Student: The target is an HTH hxlR-type domain-containing protein from Lactobacillaceae: MIKKRGEKMSKAIKGCPIDQTIQAIAGKWKAVIIHVLLHTPVCRFSELQEKLPDCTRRMLALQLKKLTADGIVKKRVYATVPPKTEYSLTSRGKQLGPVIEGMQDWGKQG

The starting binder is a nanobody: EVQLVESGGGLVQPGRSLTLSCAASGSSFDDYIDGWYRQAPGKQRELVAAIYDGSTGYADSVKGRFTISRDNAKNSIYLQMNSLRPEDTALYYCARIDELDPDPEYWGQGTQVTVSS

Backbone model:
């Protein structure tokens, strides 16, 4: 009986809306970055690094690039001397707010 | 694989103008902050002009005299230098700038600008 159960799981999970949410926030840092940007709406790269000291500079840059490519974060570049780069949530990114707050609320109970 | 080639330097009298050019091969400029640096003998390299998607910025020492521009069709950036002063004497480099790595990944060989009587 048990060996035949795996069949229905595979088909039922494909295209699941929860999987799309997981793809958007998966990994150690994406959810935490979104959390920071929900509470500090416009951050320079250095400010994000200060708020996430355990995230290496290279990892933070990689995560921000992925979040930007996924349309969750937007990057604004000012070609000043020296140049400045700012990050904020898109409208789509802000819609993750209840999800991120739920993750935080659950984590506090531990 | 990315090569940056600066040109247009030379010896000029104070008050004259020069246009520097930087041609890139191997990738386009349209996804980068690009800039002109200069290094005078015995001094640290300094960023004097930057450009990204039409937005430009300048160091205070060159503001109003220098103009950076970009031609994406020619994969080139330019520096128009007007009202040149002896203090502008330096080796000028173009570079691609990444705020996440403030040391540019790609440099050209530089073009010498000398302003003297």
């Amino acid at each position: 009986m048990i060996k035949k159960r795996g069949e229905k799981m595979s088909k039922a999970i494909k295209g699941c809306p929860i999987d799309q949410t997981i793809q958007a926030i998966a990994g150690k840092w994406k959810a935490v970055i979104i959390h920071v940007l929900l509470h500090t709406p416009v951050c320079r790269f250095s400010e994000l690094q200060e708020k996430l000291p355990d995230c290496t500079r290279r990892m933070l840059a990689l995560q921000l690039k992925k979040l930007t490519a996924d349309g969750i974060v937007k990057k604004r570049v000012y070609a000043t001397v020296p140049p400045k780069t700012e990050y904020s949530l898109t409208s789509r990114g802000k819609q993750l707010g209840p999800v991120i707050e739920g993750m935080q609320d659950w984590g506090k109970q531990g | 694989e990315v090569q940056l080639v600066e040109s247009g330097g030379g010896l000029v009298q104070p008050g004259r103008s020069l246009t520097l050019s930087c041609a890139a091969s191997g990738s386009s400029f349209d996804d980068y902050i690009d800039g002109w640096y200069r290094q005078a003998p015995g001094k640290q390299r300094e960023l004097v002009a930057a450009i990204y998607d039409g937005s430009t910025g300048y160091a205070d020492s060159v503001k109003g005299r220098f103009t950076i521009s970009r031609d994406n069709a020619k994969n080139s950036i330019y520096l128009q230098m007007n009202s040149l002063r002896p203090e502008d004497t330096a080796l000028y480099y173009c570079a691609r700038i990444d705020e996440l790595d403030p040391d540019p990944e790609y440099w050209g060989q530089g073009t010498q600008v000398t302003v003297s009587s």

How does it sit?

Tutor: With each chain numbered sequentially, binder Ile33, Leu47, Ala50, Tyr52 and Ile97 cover a target strand and loop bearing Val77, Ala79, Val81 and Pro83. Binder Gly57 pairs backbones with target Ala79. In CDR3, Glu99 rests on target Thr85, and Leu100 reaches the target's helices. All structures and outcomes here are predicted, not measured.

Student: How does p.Leu100Arg fare?

Tutor: It ties with the start, which remains the baseline, our best design so far. Leucine packs against target Phe45 and Ala61, its backbone bonding to Arg57. Arginine keeps only Ala61 and brings positive charge near target Lys65, so the contacts don't explain the tie.

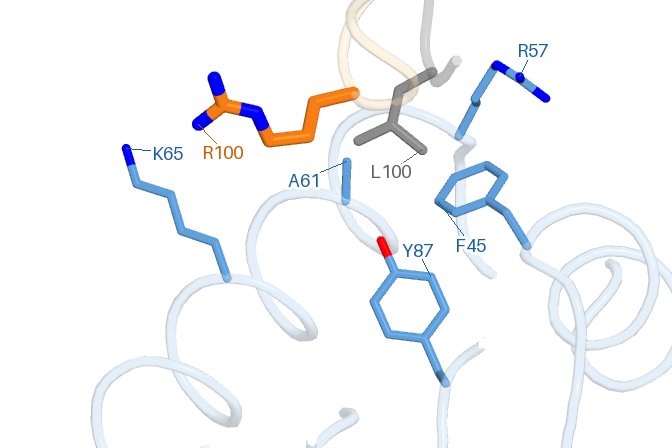
The p.Leu100Arg replacement near target Phe45 and Lys65, with the old side chain gray, the new orange and target residues blue. Here and below, any dashes link polar atoms that lie close in one sampled model; the text goes by what most predictions agree on, which may be fewer bonds.

Student: And p.Ser55Glu in CDR2?

Tutor: This candidate also draws level. Serine grazes target Ala79, while glutamate hydrogen-bonds to its backbone without evident benefit.

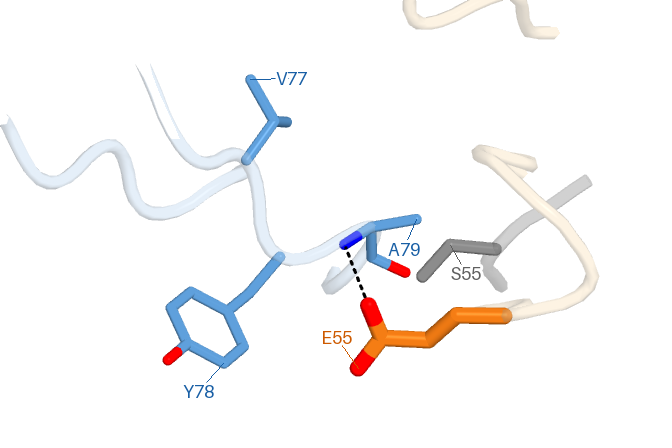
The p.Ser55Glu replacement beside target Ala79.

Student: What about p.Ala50Phe with p.Gly57Leu?

Tutor: The pair underperforms in silico, with no reliable pose. Both small CDR2 residues lie against target Ala79, so added bulk may crowd that loop.

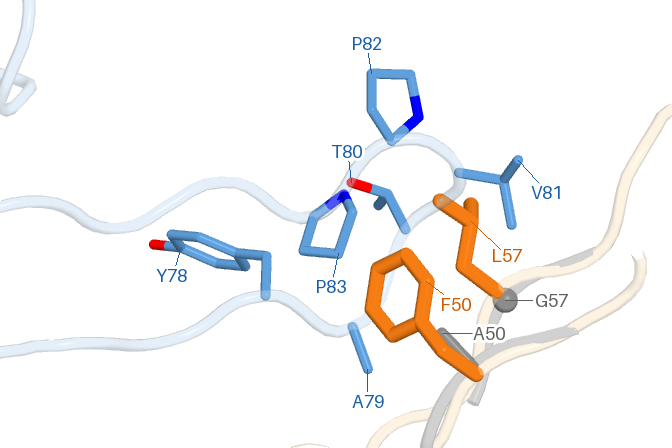
Replacements p.Ala50Phe and p.Gly57Leu, overlaid on the baseline pose near target Ala79.

Student: And p.Tyr52Glu with p.Glu99Ile?

Tutor: That underperforms too. The original residues rest on target Val77 and Thr85, respectively, but their replacements cannot be placed confidently, leaving the cause open.

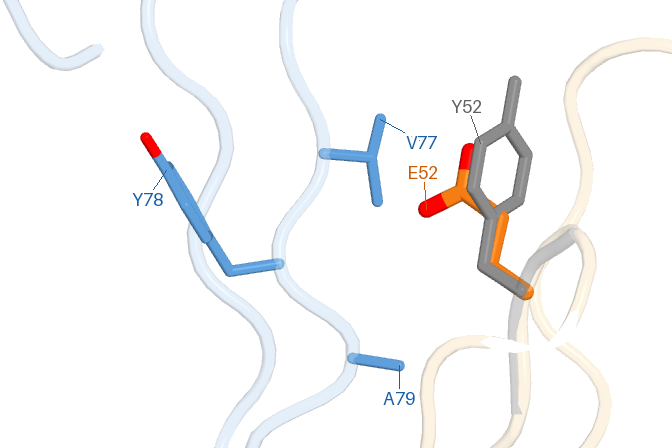
The p.Tyr52Glu replacement, overlaid on the baseline pose near target Val77.

Student: How about p.Tyr52Met with p.Ala59Phe?

Tutor: The baseline outperforms it. This candidate removes the ring covering target Val77 and enlarges a residue that skims target Val81. Either might matter, but the pose is uncertain.

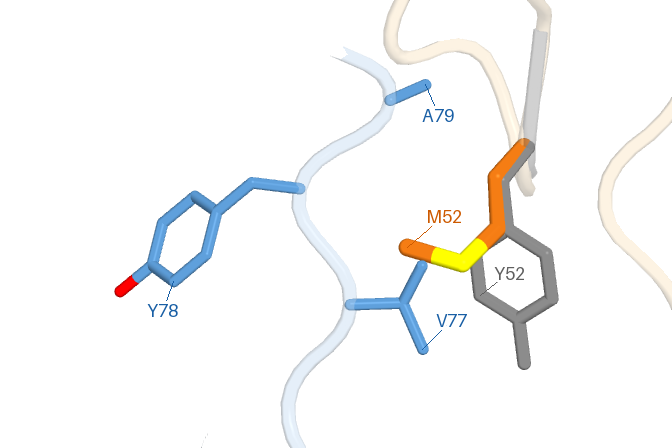
The p.Tyr52Met replacement, overlaid on the baseline pose near target Val77.

Student: What of p.Ala50Arg with p.Thr56Ser?

Tutor: It underperforms in silico and lacks a dependable pose. Alanine sits against target Ala79, which threonine only brushes. Crowding at binder position 50 is again plausible, though not isolated.

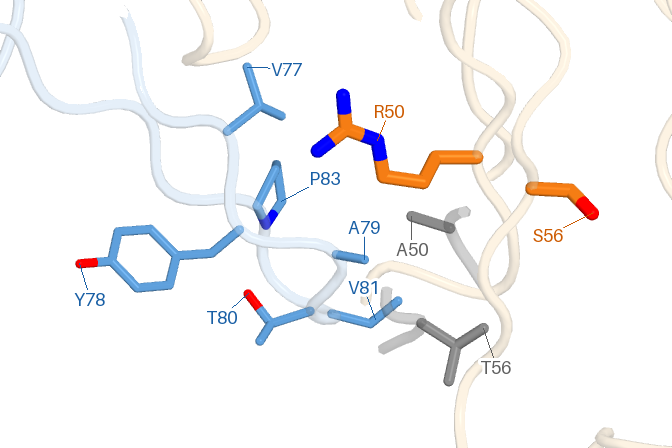
Replacements p.Ala50Arg and p.Thr56Ser near target Ala79 and Val81.

Student: And p.Tyr52Arg with p.Tyr58Ile?

Tutor: This candidate underperforms. It gives up two rings, one against target Val77 and one just reaching Val81. Without a trustworthy pose, neither can be singled out.

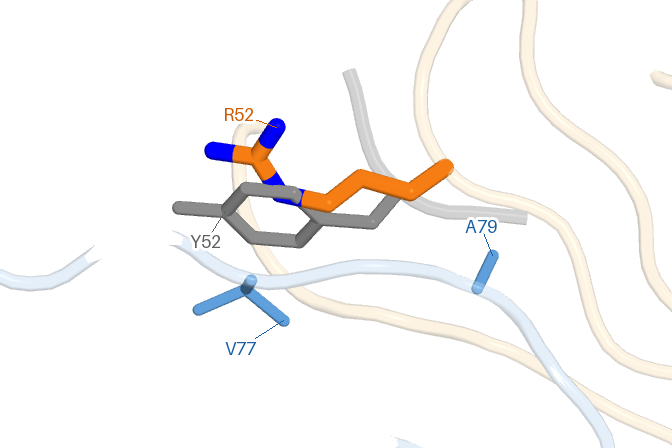
The p.Tyr52Arg replacement near target Val77 and Ala79.

Student: What happens with p.Tyr52His and p.Ser55Glu?

Tutor: They match the baseline and are not kept. Histidine's ring preserves the packing against target Val77, while glutamate trades serine's light touch on target Ala79 for a salt bridge to Arg76.

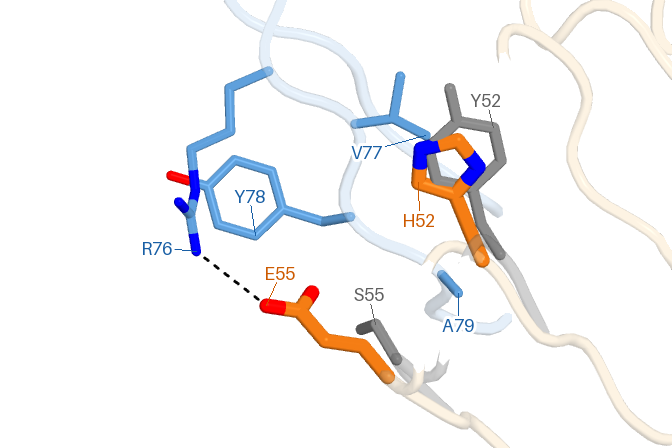
Replacements p.Tyr52His and p.Ser55Glu near target Arg76 and Val77.

Student: And p.Leu100Phe with p.Pro102Asn in CDR3?

Tutor: This candidate far outperforms the start in silico and becomes the baseline. Phenylalanine retains target Phe45 and Ala61 and adds Lys65 and Tyr87, suggesting that its broad ring fills the space between helices and strand. Proline hardly reaches target Arg57, whereas asparagine lies against target Pro83 and bonds to its backbone. Binder Ser55 also gains a bond to target Ala79. Either replacement could contribute.

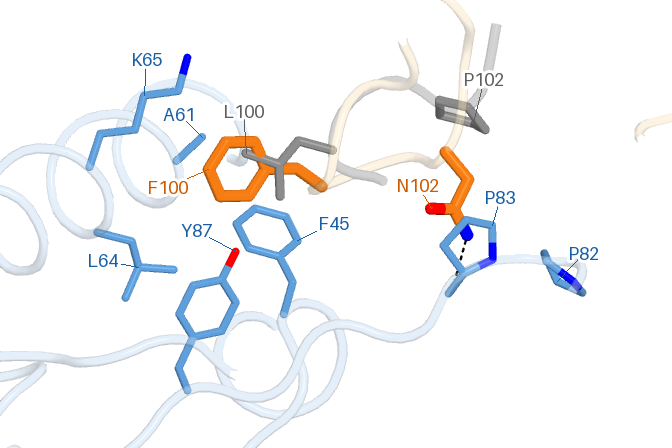
Replacements p.Leu100Phe and p.Pro102Asn among target Phe45, Pro83 and Tyr87.

Student: How do p.Tyr52Ile and p.Ser55Phe fare?

Tutor: They underperform by a wide margin, with no convincing pose. Tyrosine's ring on target Val77 goes, and phenylalanine has no hydroxyl to bond to target Ala79 as serine does. Either loss may matter.

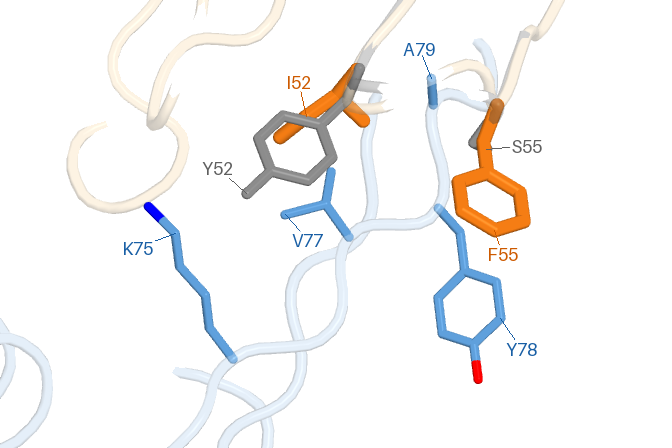
Replacements p.Tyr52Ile and p.Ser55Phe, overlaid on the baseline pose near target Val77 and Ala79.

Student: What about p.Phe100Ile alone?

Tutor: It underperforms in silico. Isoleucine holds target Phe45 and Ala61 but loses Lys65 and Tyr87, and binder Glu99 loses its hydrogen bond to that tyrosine. The ring's reach seems to matter beyond simple hydrophobicity.

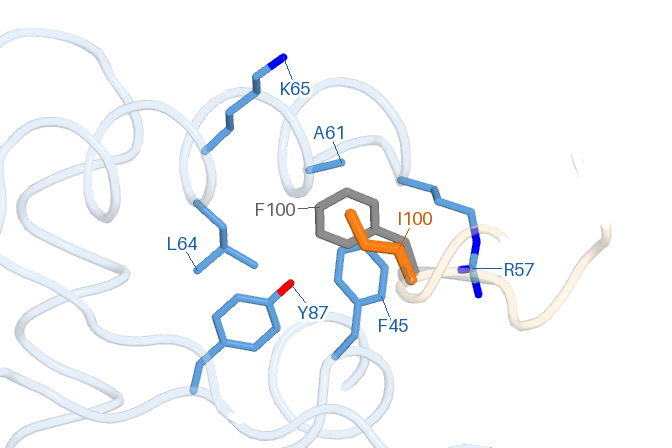
The p.Phe100Ile replacement among target Phe45, Lys65 and Tyr87.

Student: And p.Asp101Thr next door?

Tutor: It greatly outperforms the baseline in silico and takes its place. Aspartate only grazes target Arg57; threonine bonds to it through the backbone and packs against target Phe45. A small, uncharged side chain with a methyl group probably suits that aromatic surface better.

Its neighbours adjust too. Binder Phe100 leaves target Phe45, gaining Lys75 and a backbone bond to Tyr87. Binder Glu99 swaps its bond to target Tyr87 for a backbone bond to Thr85, while binder Ser55 loses its bond to target Ala79.

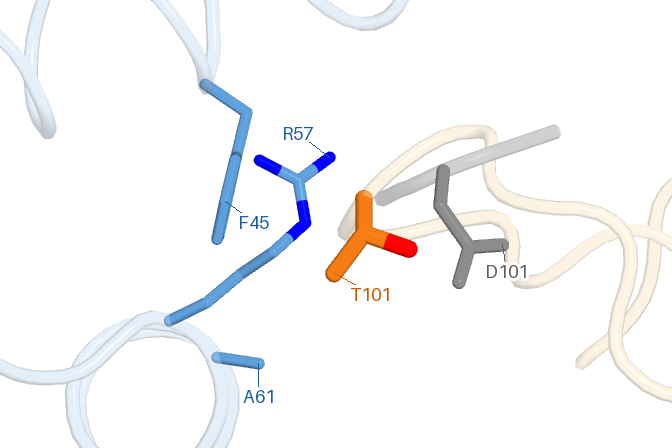
The p.Asp101Thr replacement beside target Phe45 and Arg57.

Student: What of p.Ser55Asn with p.Ile97Val?

Tutor: The outcome is essentially unchanged, so the baseline stays. Asparagine, like serine, merely brushes target Ala79. The shorter valine loses most of isoleucine's contact with target Pro83, which appears dispensable.

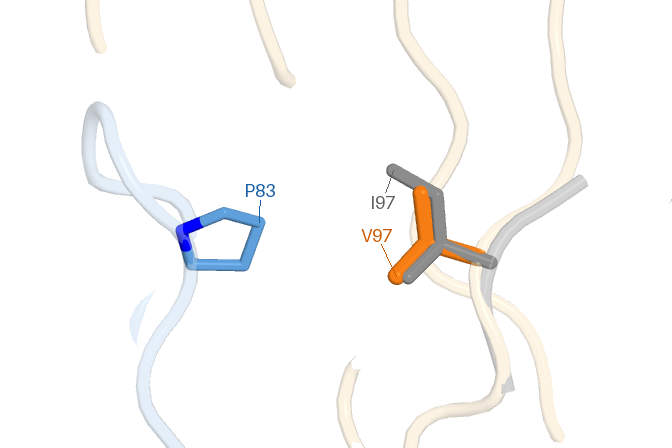
The p.Ile97Val replacement beside target Pro83.

Student: And p.Tyr58Phe with p.Glu99Ala?

Tutor: Together they outperform the baseline in silico, and both carry forward. Either ring at 58 only skims target Val81. Alanine keeps the backbone bond to target Thr85 but surrenders glutamate's packing and salt bridge with target Lys75. Binder Asp31 takes over both, and binder Asp98 pairs with target Lys65. That may outweigh the packing binder Ile97 and Asn102 lose on target Pro83 and Lys84, though neither replacement is tested alone.

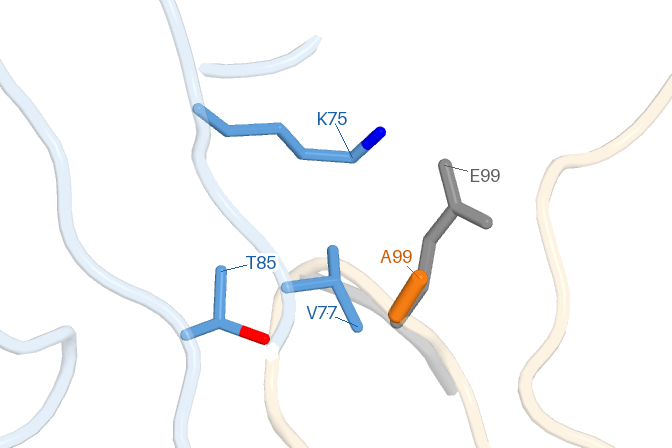
The p.Glu99Ala replacement near target Lys75 and Thr85.

Student: How about p.Ala99Ile with p.Phe100Ile?

Tutor: This candidate underperforms. Binder Ile99 adds packing against target Lys75 and Val77, but binder Ile100 exchanges target Leu64, Thr68, Lys75 and Tyr87 for Phe45 and Ala61 as packing partners. The salt bridges from binder Asp31 and Asp98 also vanish. Losing the ring is a likely cause, given its earlier cost alone.

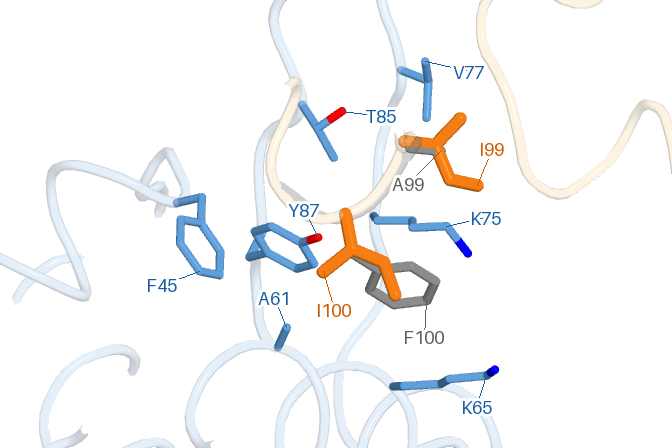
Replacements p.Ala99Ile and p.Phe100Ile among target Lys65, Lys75 and Tyr87.

Student: And p.Tyr52Arg by itself?

Tutor: It comes out even and is not adopted. Arginine still covers target Val77, but like charges replace tyrosine's hydrogen bond to target Lys75. New packing by binder Ile33, Ile97 and Ala99 may compensate.

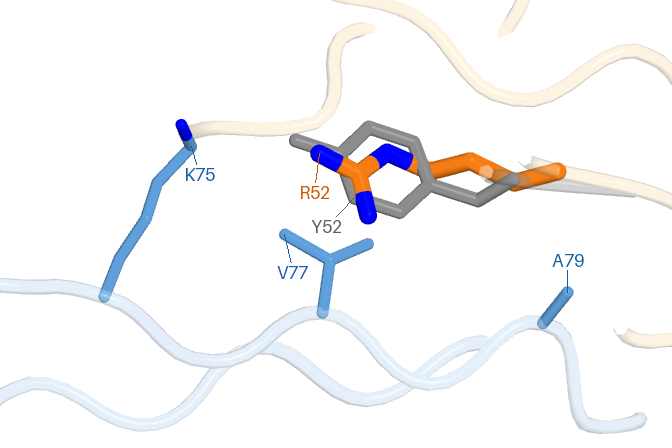
The p.Tyr52Arg replacement near target Lys75 and Val77.

Student: Which candidate ranks highest overall?

Tutor: The one carrying p.Tyr58Phe, p.Glu99Ala, p.Leu100Phe, p.Asp101Thr and p.Pro102Asn, which far outperforms the start in silico and has a confidently predicted interface: EVQLVESGGGLVQPGRSLTLSCAASGSSFDDYIDGWYRQAPGKQRELVAAIYDGSTGFADSVKGRFTISRDNAKNSIYLQMNSLRPEDTALYYCARIDAFTNDPEYWGQGTQVTVSS

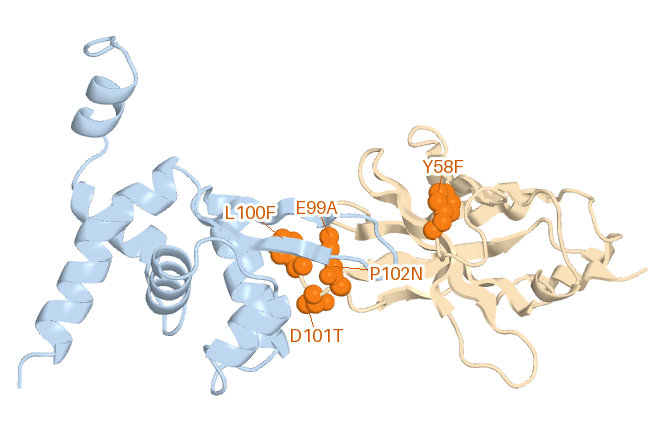
The final complex, with the target pale blue, the binder pale orange and side chains differing from the start as orange spheres.

Student: What does this target want from a binder?

Tutor: The predictions favor a CDR3 with an aromatic ring at 100, between the target's Lys65 helix and Tyr87 strand, and threonine at 101 against target Phe45. Binder Ala99 and Asn102 hydrogen-bond to target Thr85, though their individual value is unproven. Binder aspartates 31, 98 and 103 complement target Lys75, Lys65 and Arg57, respectively.

Along the target's Val77 to Pro83 stretch, the favored binder keeps hydrophobic Ile33 and Leu47 and small Ala50 and Gly57. Position 52 covers target Val77 with tyrosine, although histidine or arginine can serve in some backgrounds. The predictions argue against isoleucine at 100 and, from paired replacements only, against bulk at 50 and 57.